# Changing a nanobody against Protein yippee-like

The target is Protein yippee-like, from Pentapetalae: MASGDYPLYSCRNCRNPLAFYSDLISTSFKAKSGQAYMFSHVINVVLGKKEDRHMITGLYTIADIYCSNCGEELGWKYVMSYDIKQRYKEGNFIVEKLKILEEN

The starting nanobody binder, numbered sequentially like the target: EVQLVESGGGLVQAGGSLRLSCAASGSISMIGASRWYRQAPGKQRELVASIMRDGSIKYVDSVKGRFTISRDNAENTLYLQMNSLKPEDTAVYYCWDLFASDGEYRYWGQGTQVTVSS

Backbone model:
Amino acid sequence: MASGDYPLYSCRNCRNPLAFYSDLISTSFKAKSGQAYMFSHVINVVLGKKEDRHMITGLYTIADIYCSNCGEELGWKYVMSYDIKQRYKEGNFIVEKLKILEEN
Amino acid sequence: EVQLVESGGGLVQAGGSLRLSCAASGSISMIGASRWYRQAPGKQRELVASIMRDGSIKYVDSVKGRFTISRDNAENTLYLQMNSLKPEDTAVYYCWDLFASDGEYRYWGQGTQVTVSS
Repeated sequence: MASGDYPLYSCRNCRNPLAFYSDLISTSFKAKSGQAYMFSHVINVVLGKKEDRHMITGLYTIADIYCSNCGEELGWKYVMSYDIKQRYKEGNFIVEKLKILEEN
Repeated sequence: EVQLVESGGGLVQAGGSLRLSCAASGSISMIGASRWYRQAPGKQRELVASIMRDGSIKYVDSVKGRFTISRDNAENTLYLQMNSLKPEDTAVYYCWDLFASDGEYRYWGQGTQVTVSS
């Protein structure tokens, strides 16, 4: 783990490491639980089944993501956007703020 | 195709014991996170016990010291030993597991009824 990637974000339920600050794209996303963060990369997650989901900004193919250690629902991965204006989201991960801790 | 099947439920008097089992079928491995949930009539489903990939175990406060979760990874079976049962433990109990199969999915069982009479 490189020192330049602190703070680390970990699972609130089990402290499993999930993401690095250097991969944080935006803190301005929303999930049902409230604020969510977008990351370009996450670790130690299990992807759920791909499914189409209608969201405020349009239709996407998404996969929910779970903590690989404890199974806590964390957010989702944007697999595909059907709206060309939203394609910048593809490959990126949404992690709900309530599900994570910032480690220093 | 993966299925989780709970068994071992039934009617028991207060103070009694039951052992629930959850067997996985198909080509799966119970090496990740596993959980027992329960749902009483008119209530939301609640987490009862969990065993994590790293072996850590958590219980809801109301069952600590009375219930024991365990897992036999070789047999792909999850267990819940329930001792000193109380009427408030009456619920449908559900097995849950996070599998690595065909894209790594979560799965629920169909549930087994536990009824504790006073």

All structures and binding effects described here are computed predictions; none has been measured.

## Round 1: asparagine in place of Lys58, isoleucine in place of Leu98, tyrosine in place of Gly103, isoleucine in place of Glu104

Problem: Would these changes make the binder bind any differently from the running best, here the starting design?

Solution: Yes, far more weakly in prediction, so they are dropped. In the starting binder, Lys58 in CDR2 hydrogen-bonds to target Asn13, and Leu98 in CDR3 rests against target Val46 and Tyr66. The variant has no reliable placement, so no single change can be blamed.

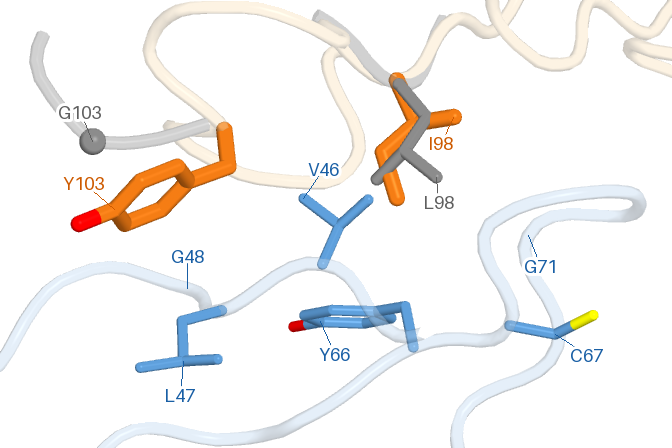
Isoleucine in place of Leu98 and tyrosine in place of Gly103 near target Val46, Gly48 and Tyr66, with old side chains gray, new ones orange and target residues blue. Each close-up shows one of several predicted models, with close polar atoms joined by dashes; the description keeps to bonds found in a majority of the models.

## Round 2: serine in place of Glu104, alanine in place of Arg106

Problem: Should this CDR3 pair be avoided?

Solution: Yes, predicted binding drops. Binder Glu104 only grazes the target, while Arg106 hydrogen-bonds to target Tyr66 and forms a salt bridge with Glu73. Alanine's side chain can do neither, but the variant's position is uncertain and the cause stays open.

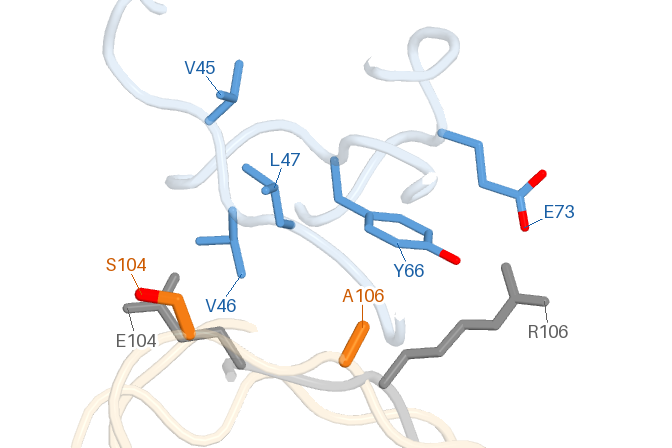
Serine in place of Glu104 and alanine in place of Arg106, near target Val46, Tyr66 and Glu73.

## Round 3: aspartate in place of Glu104

Problem: What consequence does this change have for binding?

Solution: Essentially none is predicted, and it is not kept. Binder Glu104 brushes target Val46, Leu47 and Gly48; the shorter aspartate makes no lasting contact. That light touch apparently contributes little.

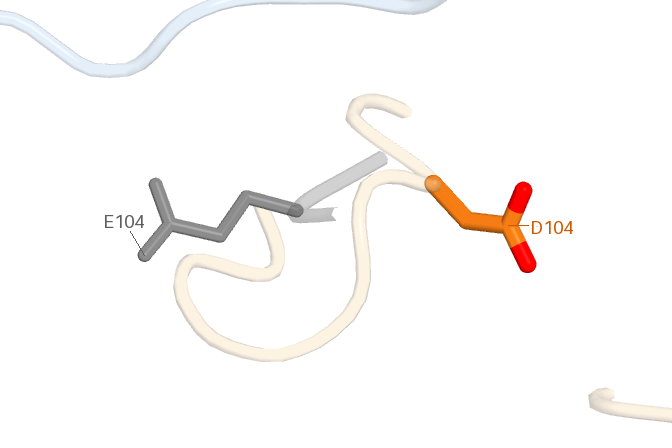
Aspartate in place of Glu104, with no target residue close enough to draw.

## Round 4: alanine in place of Arg106

Problem: Is this variant an upgrade or a downgrade?

Solution: Neither; it is a predicted sideways move and is not kept. Arginine's side-chain bonds go, but binder Ala106 still touches target Tyr66 and gains a backbone hydrogen bond with Leu47. Binder Arg45 takes over the salt bridge to target Glu73, so gains plausibly offset losses.

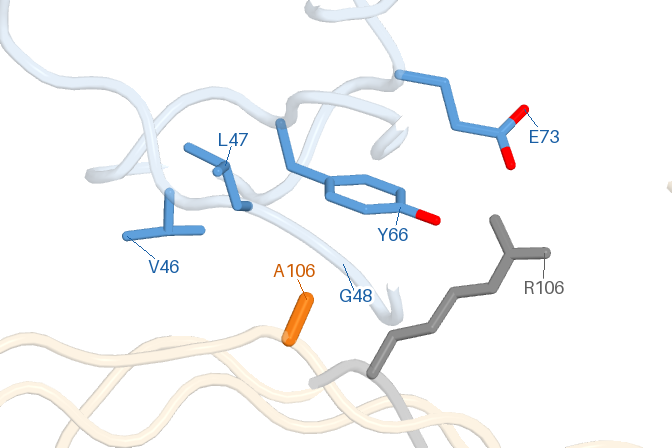
Alanine in place of Arg106, near target Leu47, Tyr66 and Glu73.

## Round 5: threonine in place of Ala33, glutamate in place of Gly103

Problem: Will these changes let the binder engage the target more strongly?

Solution: No, far less strongly in prediction, with no dependable binding position. Binder Ala33 in CDR1 sits against target Cys70, and Gly103 skims target Gly48. Either larger side chain might crowd its surroundings.

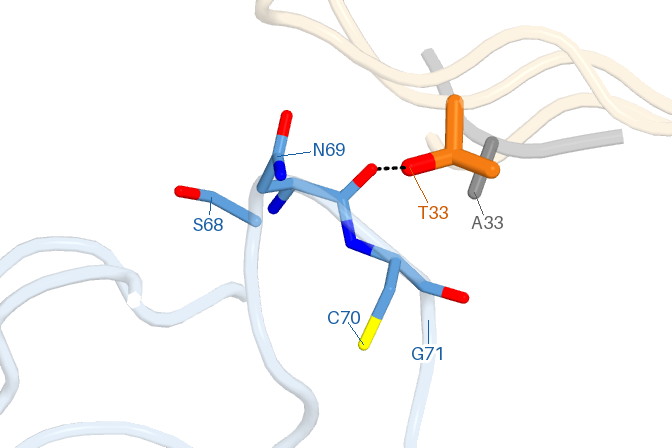
Threonine in place of Ala33, beside target Asn69 and Cys70.

## Round 6: histidine in place of Asp54, glutamine in place of Trp96, alanine in place of Leu98, leucine in place of Glu104

Problem: Say whether this set hurts or helps binding.

Solution: It hurts predicted binding badly, leaving the complex ill-defined. Binder Asp54 hydrogen-bonds to target Asn69, while Trp96 and Leu98 cover target Gly71, Val46 and Tyr66. Both polar and hydrophobic contacts are at stake, and their effects cannot be separated.

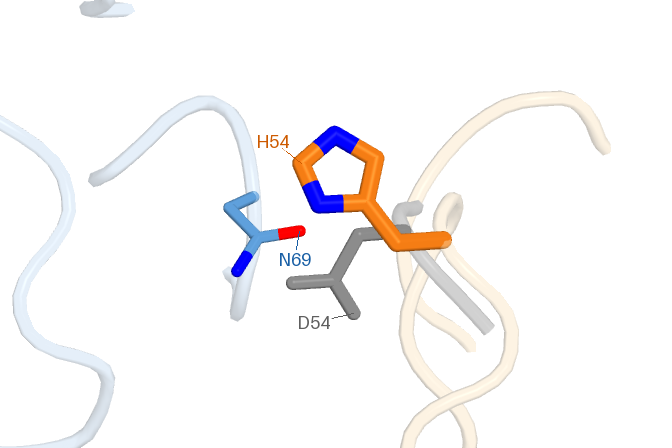
Histidine in place of Asp54, overlaid on the earlier pose beside target Asn69.

## Round 7: histidine in place of Asp54

Problem: Would this change alone make the binder bind any differently?

Solution: Yes, far more weakly in prediction, again without a reliable placement. Binder Asp54 in CDR2 engages target Asn69 through both backbone and side chain. Its compact carboxylate suits an asparagine amide, and a bulkier, mostly neutral ring probably cannot reproduce that fit.

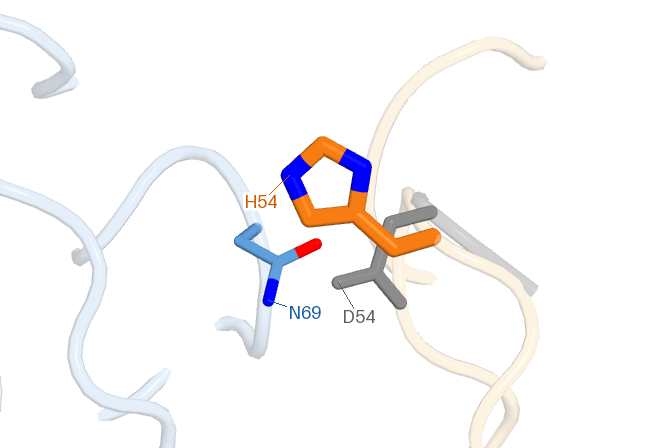
Histidine in place of Asp54, next to target Asn69.

## Round 8: proline in place of Asp102

Problem: Should this CDR3 change be avoided?

Solution: No, it boosts predicted binding and enters the running best. Binder Asp102 has no lasting contact, whereas proline lies against target Tyr66. Binder Phe99 reaches target Val46, Leu98 replaces Trp96 against target Gly71, and Arg106 leaves Tyr66. Proline's nonpolar ring suits an aromatic partner and may also stiffen the loop.

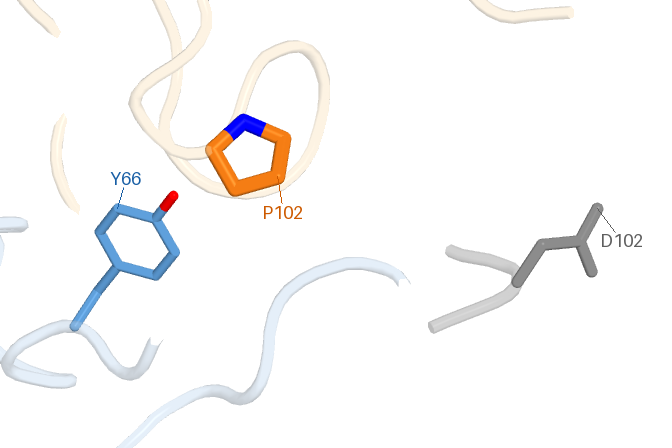
Proline in place of Asp102, beside target Tyr66.

## Round 9: lysine in place of Arg35, threonine in place of Leu98, lysine in place of Gly103, isoleucine in place of Tyr107

Problem: What consequence does this set have for binding?

Solution: Predicted binding becomes much weaker, and the binder's position uncertain. Binder Arg35 hydrogen-bonds to the backbone of target Cys70, and Leu98 covers target Val46, Tyr66 and Gly71; Gly103 and Tyr107 touch little or nothing. Lysine's different bonding geometry or threonine's polarity could contribute.

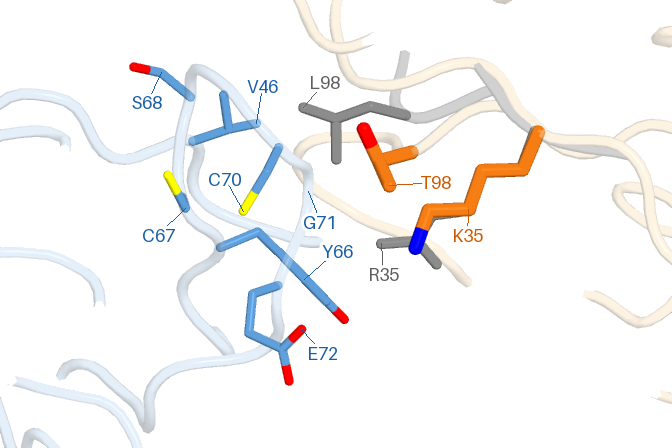
Lysine in place of Arg35 and threonine in place of Leu98, overlaid on the earlier pose near target Val46, Tyr66 and Cys70.

## Round 10: lysine in place of Arg35, leucine in place of Arg53, tryptophan in place of Asp54, valine in place of Leu98

Problem: Is this variant an upgrade or a downgrade?

Solution: A large predicted downgrade, with no trustworthy placement. Binder Arg35, Arg53 and Asp54 hold target Asn69 and Cys70 through hydrogen bonds. Altering them together may undo that grip, though shortening binder Leu98 could also matter.

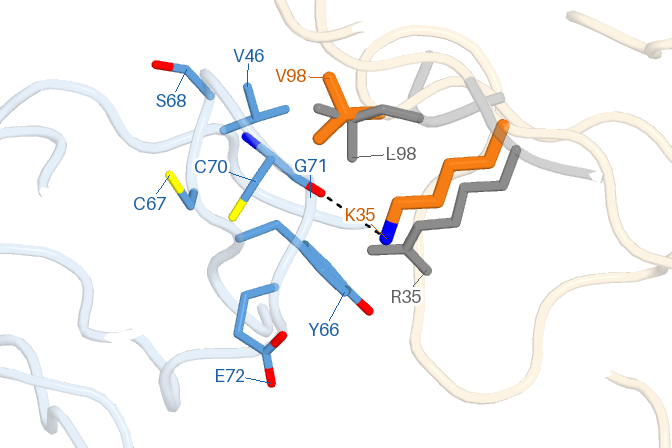
Lysine in place of Arg35 and valine in place of Leu98, near target Val46, Tyr66 and Cys70.

## Round 11: alanine in place of Arg106

Problem: With Pro102 present, will this change let the binder engage more strongly?

Solution: No, less strongly in prediction. Binder Arg106 now has no lasting contact, and alanine again meets target Leu47 and Tyr66. However, the binder shifts: despite new salt bridges, Leu98 leaves target Tyr66 and Gly71, and Asp54 stops resting against target Asn69. Those losses may explain why a previously neutral change now costs something.

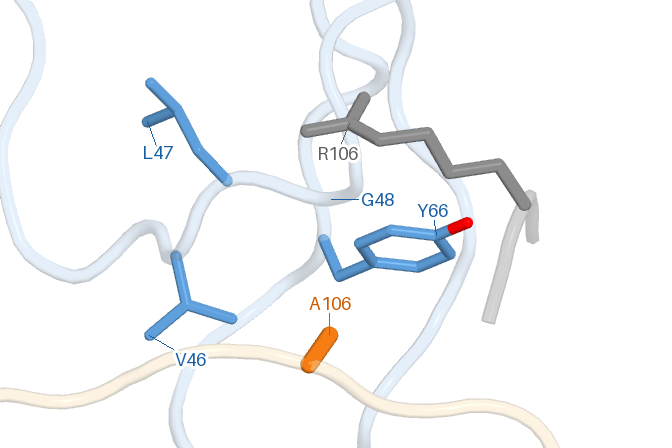
Alanine in place of Arg106, near target Val46, Leu47 and Tyr66.

## Round 12: serine in place of Met52, isoleucine in place of Leu98, arginine in place of Ala100, alanine in place of Arg106

Problem: Say whether this set hurts or helps binding.

Solution: It helps predicted binding greatly, and all four changes join the running best. The binder shifts, with Ala106 bonding to the backbone of target Leu47 and touching Tyr66. Binder Ser52 keeps methionine's contacts with target Asn69 and Cys70, Ile98 retains only target Val46, and Arg100 makes no lasting contact. Binder Arg35 and Glu1 gain salt bridges to target Glu72 and Lys49, respectively. Since Ala106 alone does not help, the gain must involve its companions, perhaps by accommodating the shift.

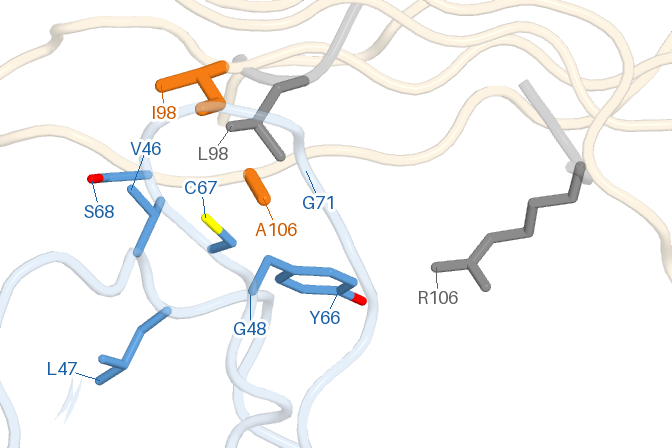
Isoleucine in place of Leu98 and alanine in place of Arg106, near target Val46, Leu47 and Tyr66.

## Round 13: glycine in place of Arg35, alanine in place of Ser52, valine in place of Arg53, proline in place of Glu104

Problem: Would these changes make the binder bind any differently?

Solution: Yes, far more weakly in prediction, with no settled position. Binder Arg35, Ser52 and Arg53 line the target loop from Ser68 to Glu72. Their replacements lack polar side chains, a plausible cause, although proline could also distort CDR3.

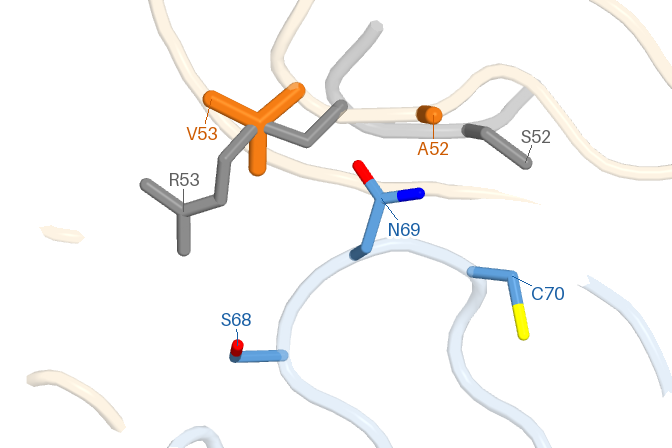
Alanine in place of Ser52 and valine in place of Arg53, beside target Ser68, Asn69 and Cys70.

## Round 14: leucine in place of Ala33, valine in place of Arg35, histidine in place of Asp54, glutamate in place of Tyr105

Problem: Should this set be avoided?

Solution: Yes, predicted binding drops steeply and the placement is unreliable. Binder Ala33, Arg35 and Asp54 hold the loop around target Cys70, while Tyr105 leans on target Leu47. Histidine at 54 is damaging alone in round 7, so the other changes cannot be judged.

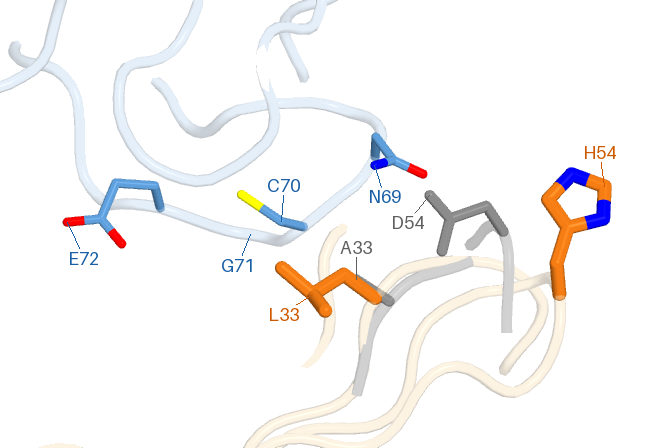
Leucine in place of Ala33 and histidine in place of Asp54, overlaid on the earlier pose near target Asn69 and Cys70.

## Round 15: valine in place of Ile28, leucine in place of Phe99

Problem: What consequence does this pair have for binding?

Solution: Predicted binding becomes stronger, and both changes join the running best. Neither binder position, in CDR1 and CDR3 respectively, steadily touches the target before or after. Binder Ile98 gains contact with target Ser68, and Glu1 loses its bridge to target Lys49. These contacts do not clearly explain the gain.

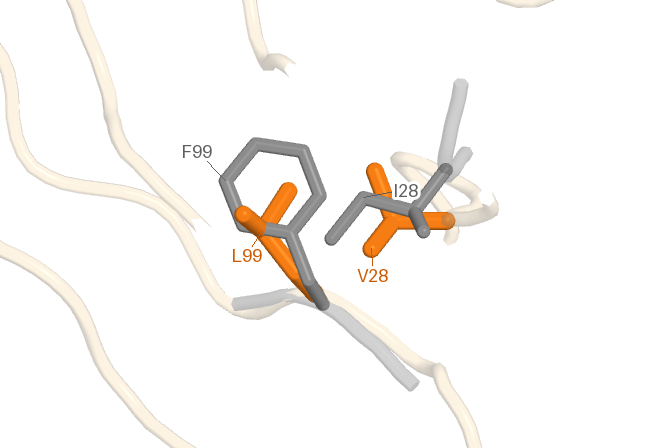
Valine in place of Ile28 and leucine in place of Phe99, with no target residue close enough to draw.

## Round 16: valine in place of Arg35, tyrosine in place of Asp54

Problem: Is this variant an upgrade or a downgrade?

Solution: A large predicted downgrade. Binder Val35 loses arginine's bonds to target Cys70 and Glu72, and Tyr54 only grazes target Asn69. New contacts from binder Tyr37 and Trp108 apparently cannot replace that polar network.

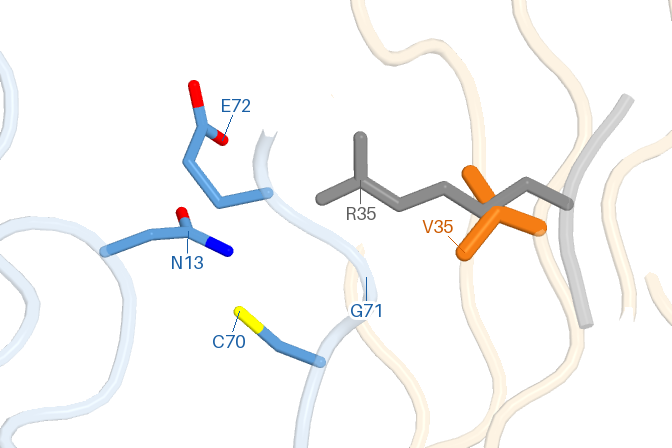
Valine in place of Arg35, near target Cys70, Gly71 and Glu72.

## Round 17: serine in place of Arg53, histidine in place of Ala106

Problem: Will these changes let the binder engage more strongly?

Solution: No, far less strongly in prediction, and the complex is poorly defined. Binder Arg53 hydrogen-bonds to the backbone of target Ser68, which serine may not reach. Histidine could also disturb the close backbone pairing between binder Ala106 and target Leu47.

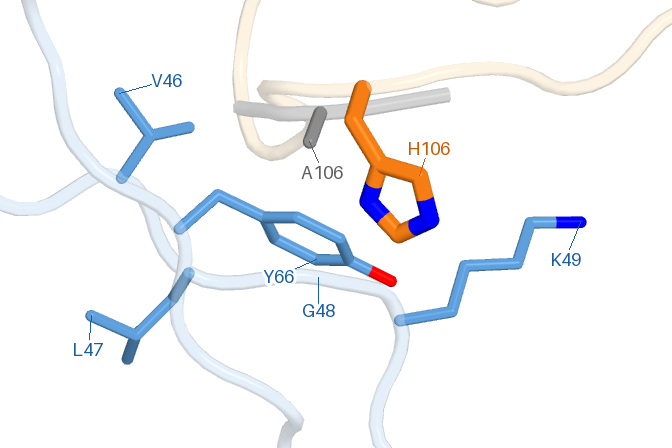
Histidine in place of Ala106, near target Leu47 and Tyr66.

## Round 18: tryptophan in place of Ala33

Problem: Say whether this change hurts or helps binding.

Solution: It hurts predicted binding badly, leaving no reliable placement. Binder Ala33 presents just a methyl group to target Cys70, and a bulky indole probably cannot fit. The poor results of the sets containing threonine or leucine here are consistent with a tight space.

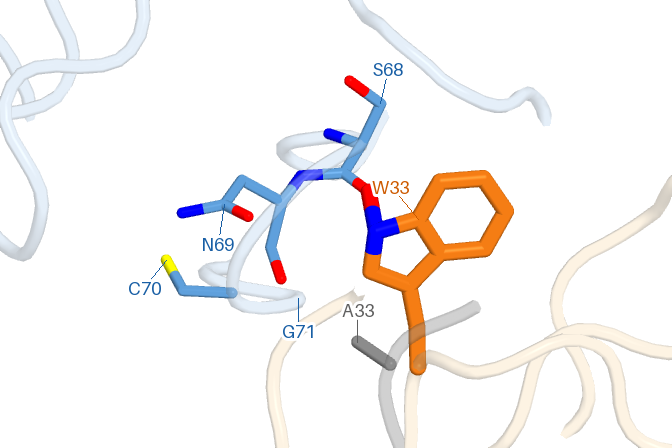
Tryptophan in place of Ala33, beside target Asn69, Cys70 and Gly71.

## Round 19: glutamine in place of Arg35, glutamine in place of Arg53

Problem: Would these changes make the binder bind any differently?

Solution: Yes, far more weakly in prediction, although many contacts survive. Binder Gln35 still hydrogen-bonds to target Cys70 but loses the salt bridge to Glu72. Binder Gln53 still holds target Asn69 but loses the bond to Ser68. Arginine's charge or reach seems important at one or both positions.

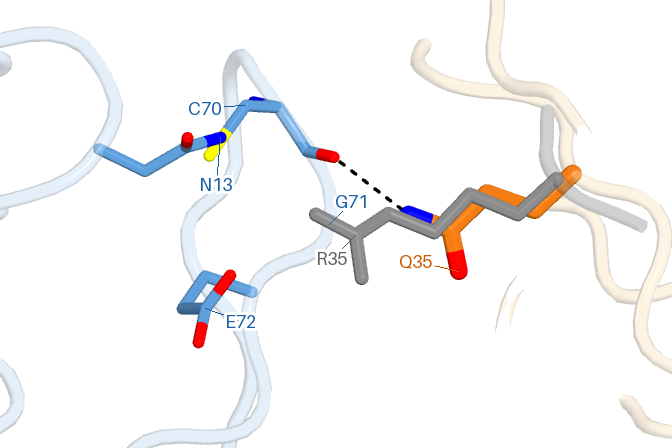
Glutamine in place of Arg35, near target Cys70, Gly71 and Glu72.

## The overall best design

The overall best comes from round 15 and also carries the changes from rounds 8 and 12. It is predicted to bind far better than the start, with a confidently modelled interface.

Its sequence: EVQLVESGGGLVQAGGSLRLSCAASGSVSMIGASRWYRQAPGKQRELVASISRDGSIKYVDSVKGRFTISRDNAENTLYLQMNSLKPEDTAVYYCWDILRSPGEYAYWGQGTQVTVSS

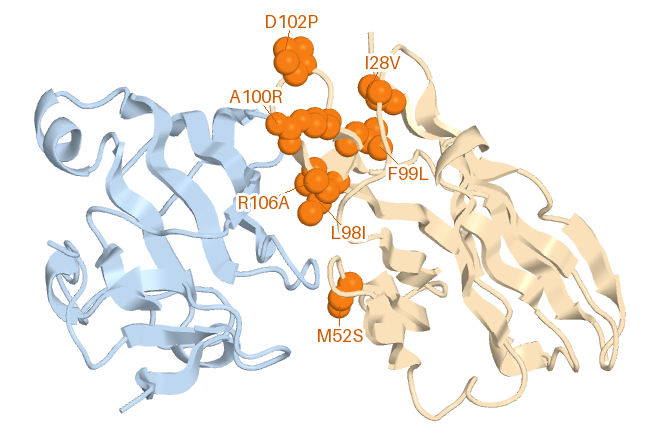
The final complex, with target pale blue, binder pale orange and side chains differing from the start as orange spheres.

## What this target wants from a binder

The predictions favor a polar grip on the target loop from Ser68 to Glu72. Binder Arg35 supplies positive charge for target Glu72 and a hydrogen bond to Cys70, while Arg53 and Asp54 hold target Ser68 and Asn69. Small binder residues Ala33 and Ser52 fit against this loop, and Lys58 bonds to target Asn13.

They also favor hydrophobic CDR3 contacts: binder Trp96 on target Tyr66 and Gly71, Ile98 on target Val46, and Tyr105 on target Leu47. Binder Ala106 pairs with the backbone of target Leu47, and framework Trp108 hydrogen-bonds to target Tyr66. Proline at binder position 102 helps when introduced, whereas Ala106 appears in an improvement only alongside other changes.

The clearest things to avoid are tryptophan at binder position 33 and histidine at 54, each damaging alone in prediction. Every variant replacing binder Arg35 or Arg53 also fares far worse, though neither is changed in isolation.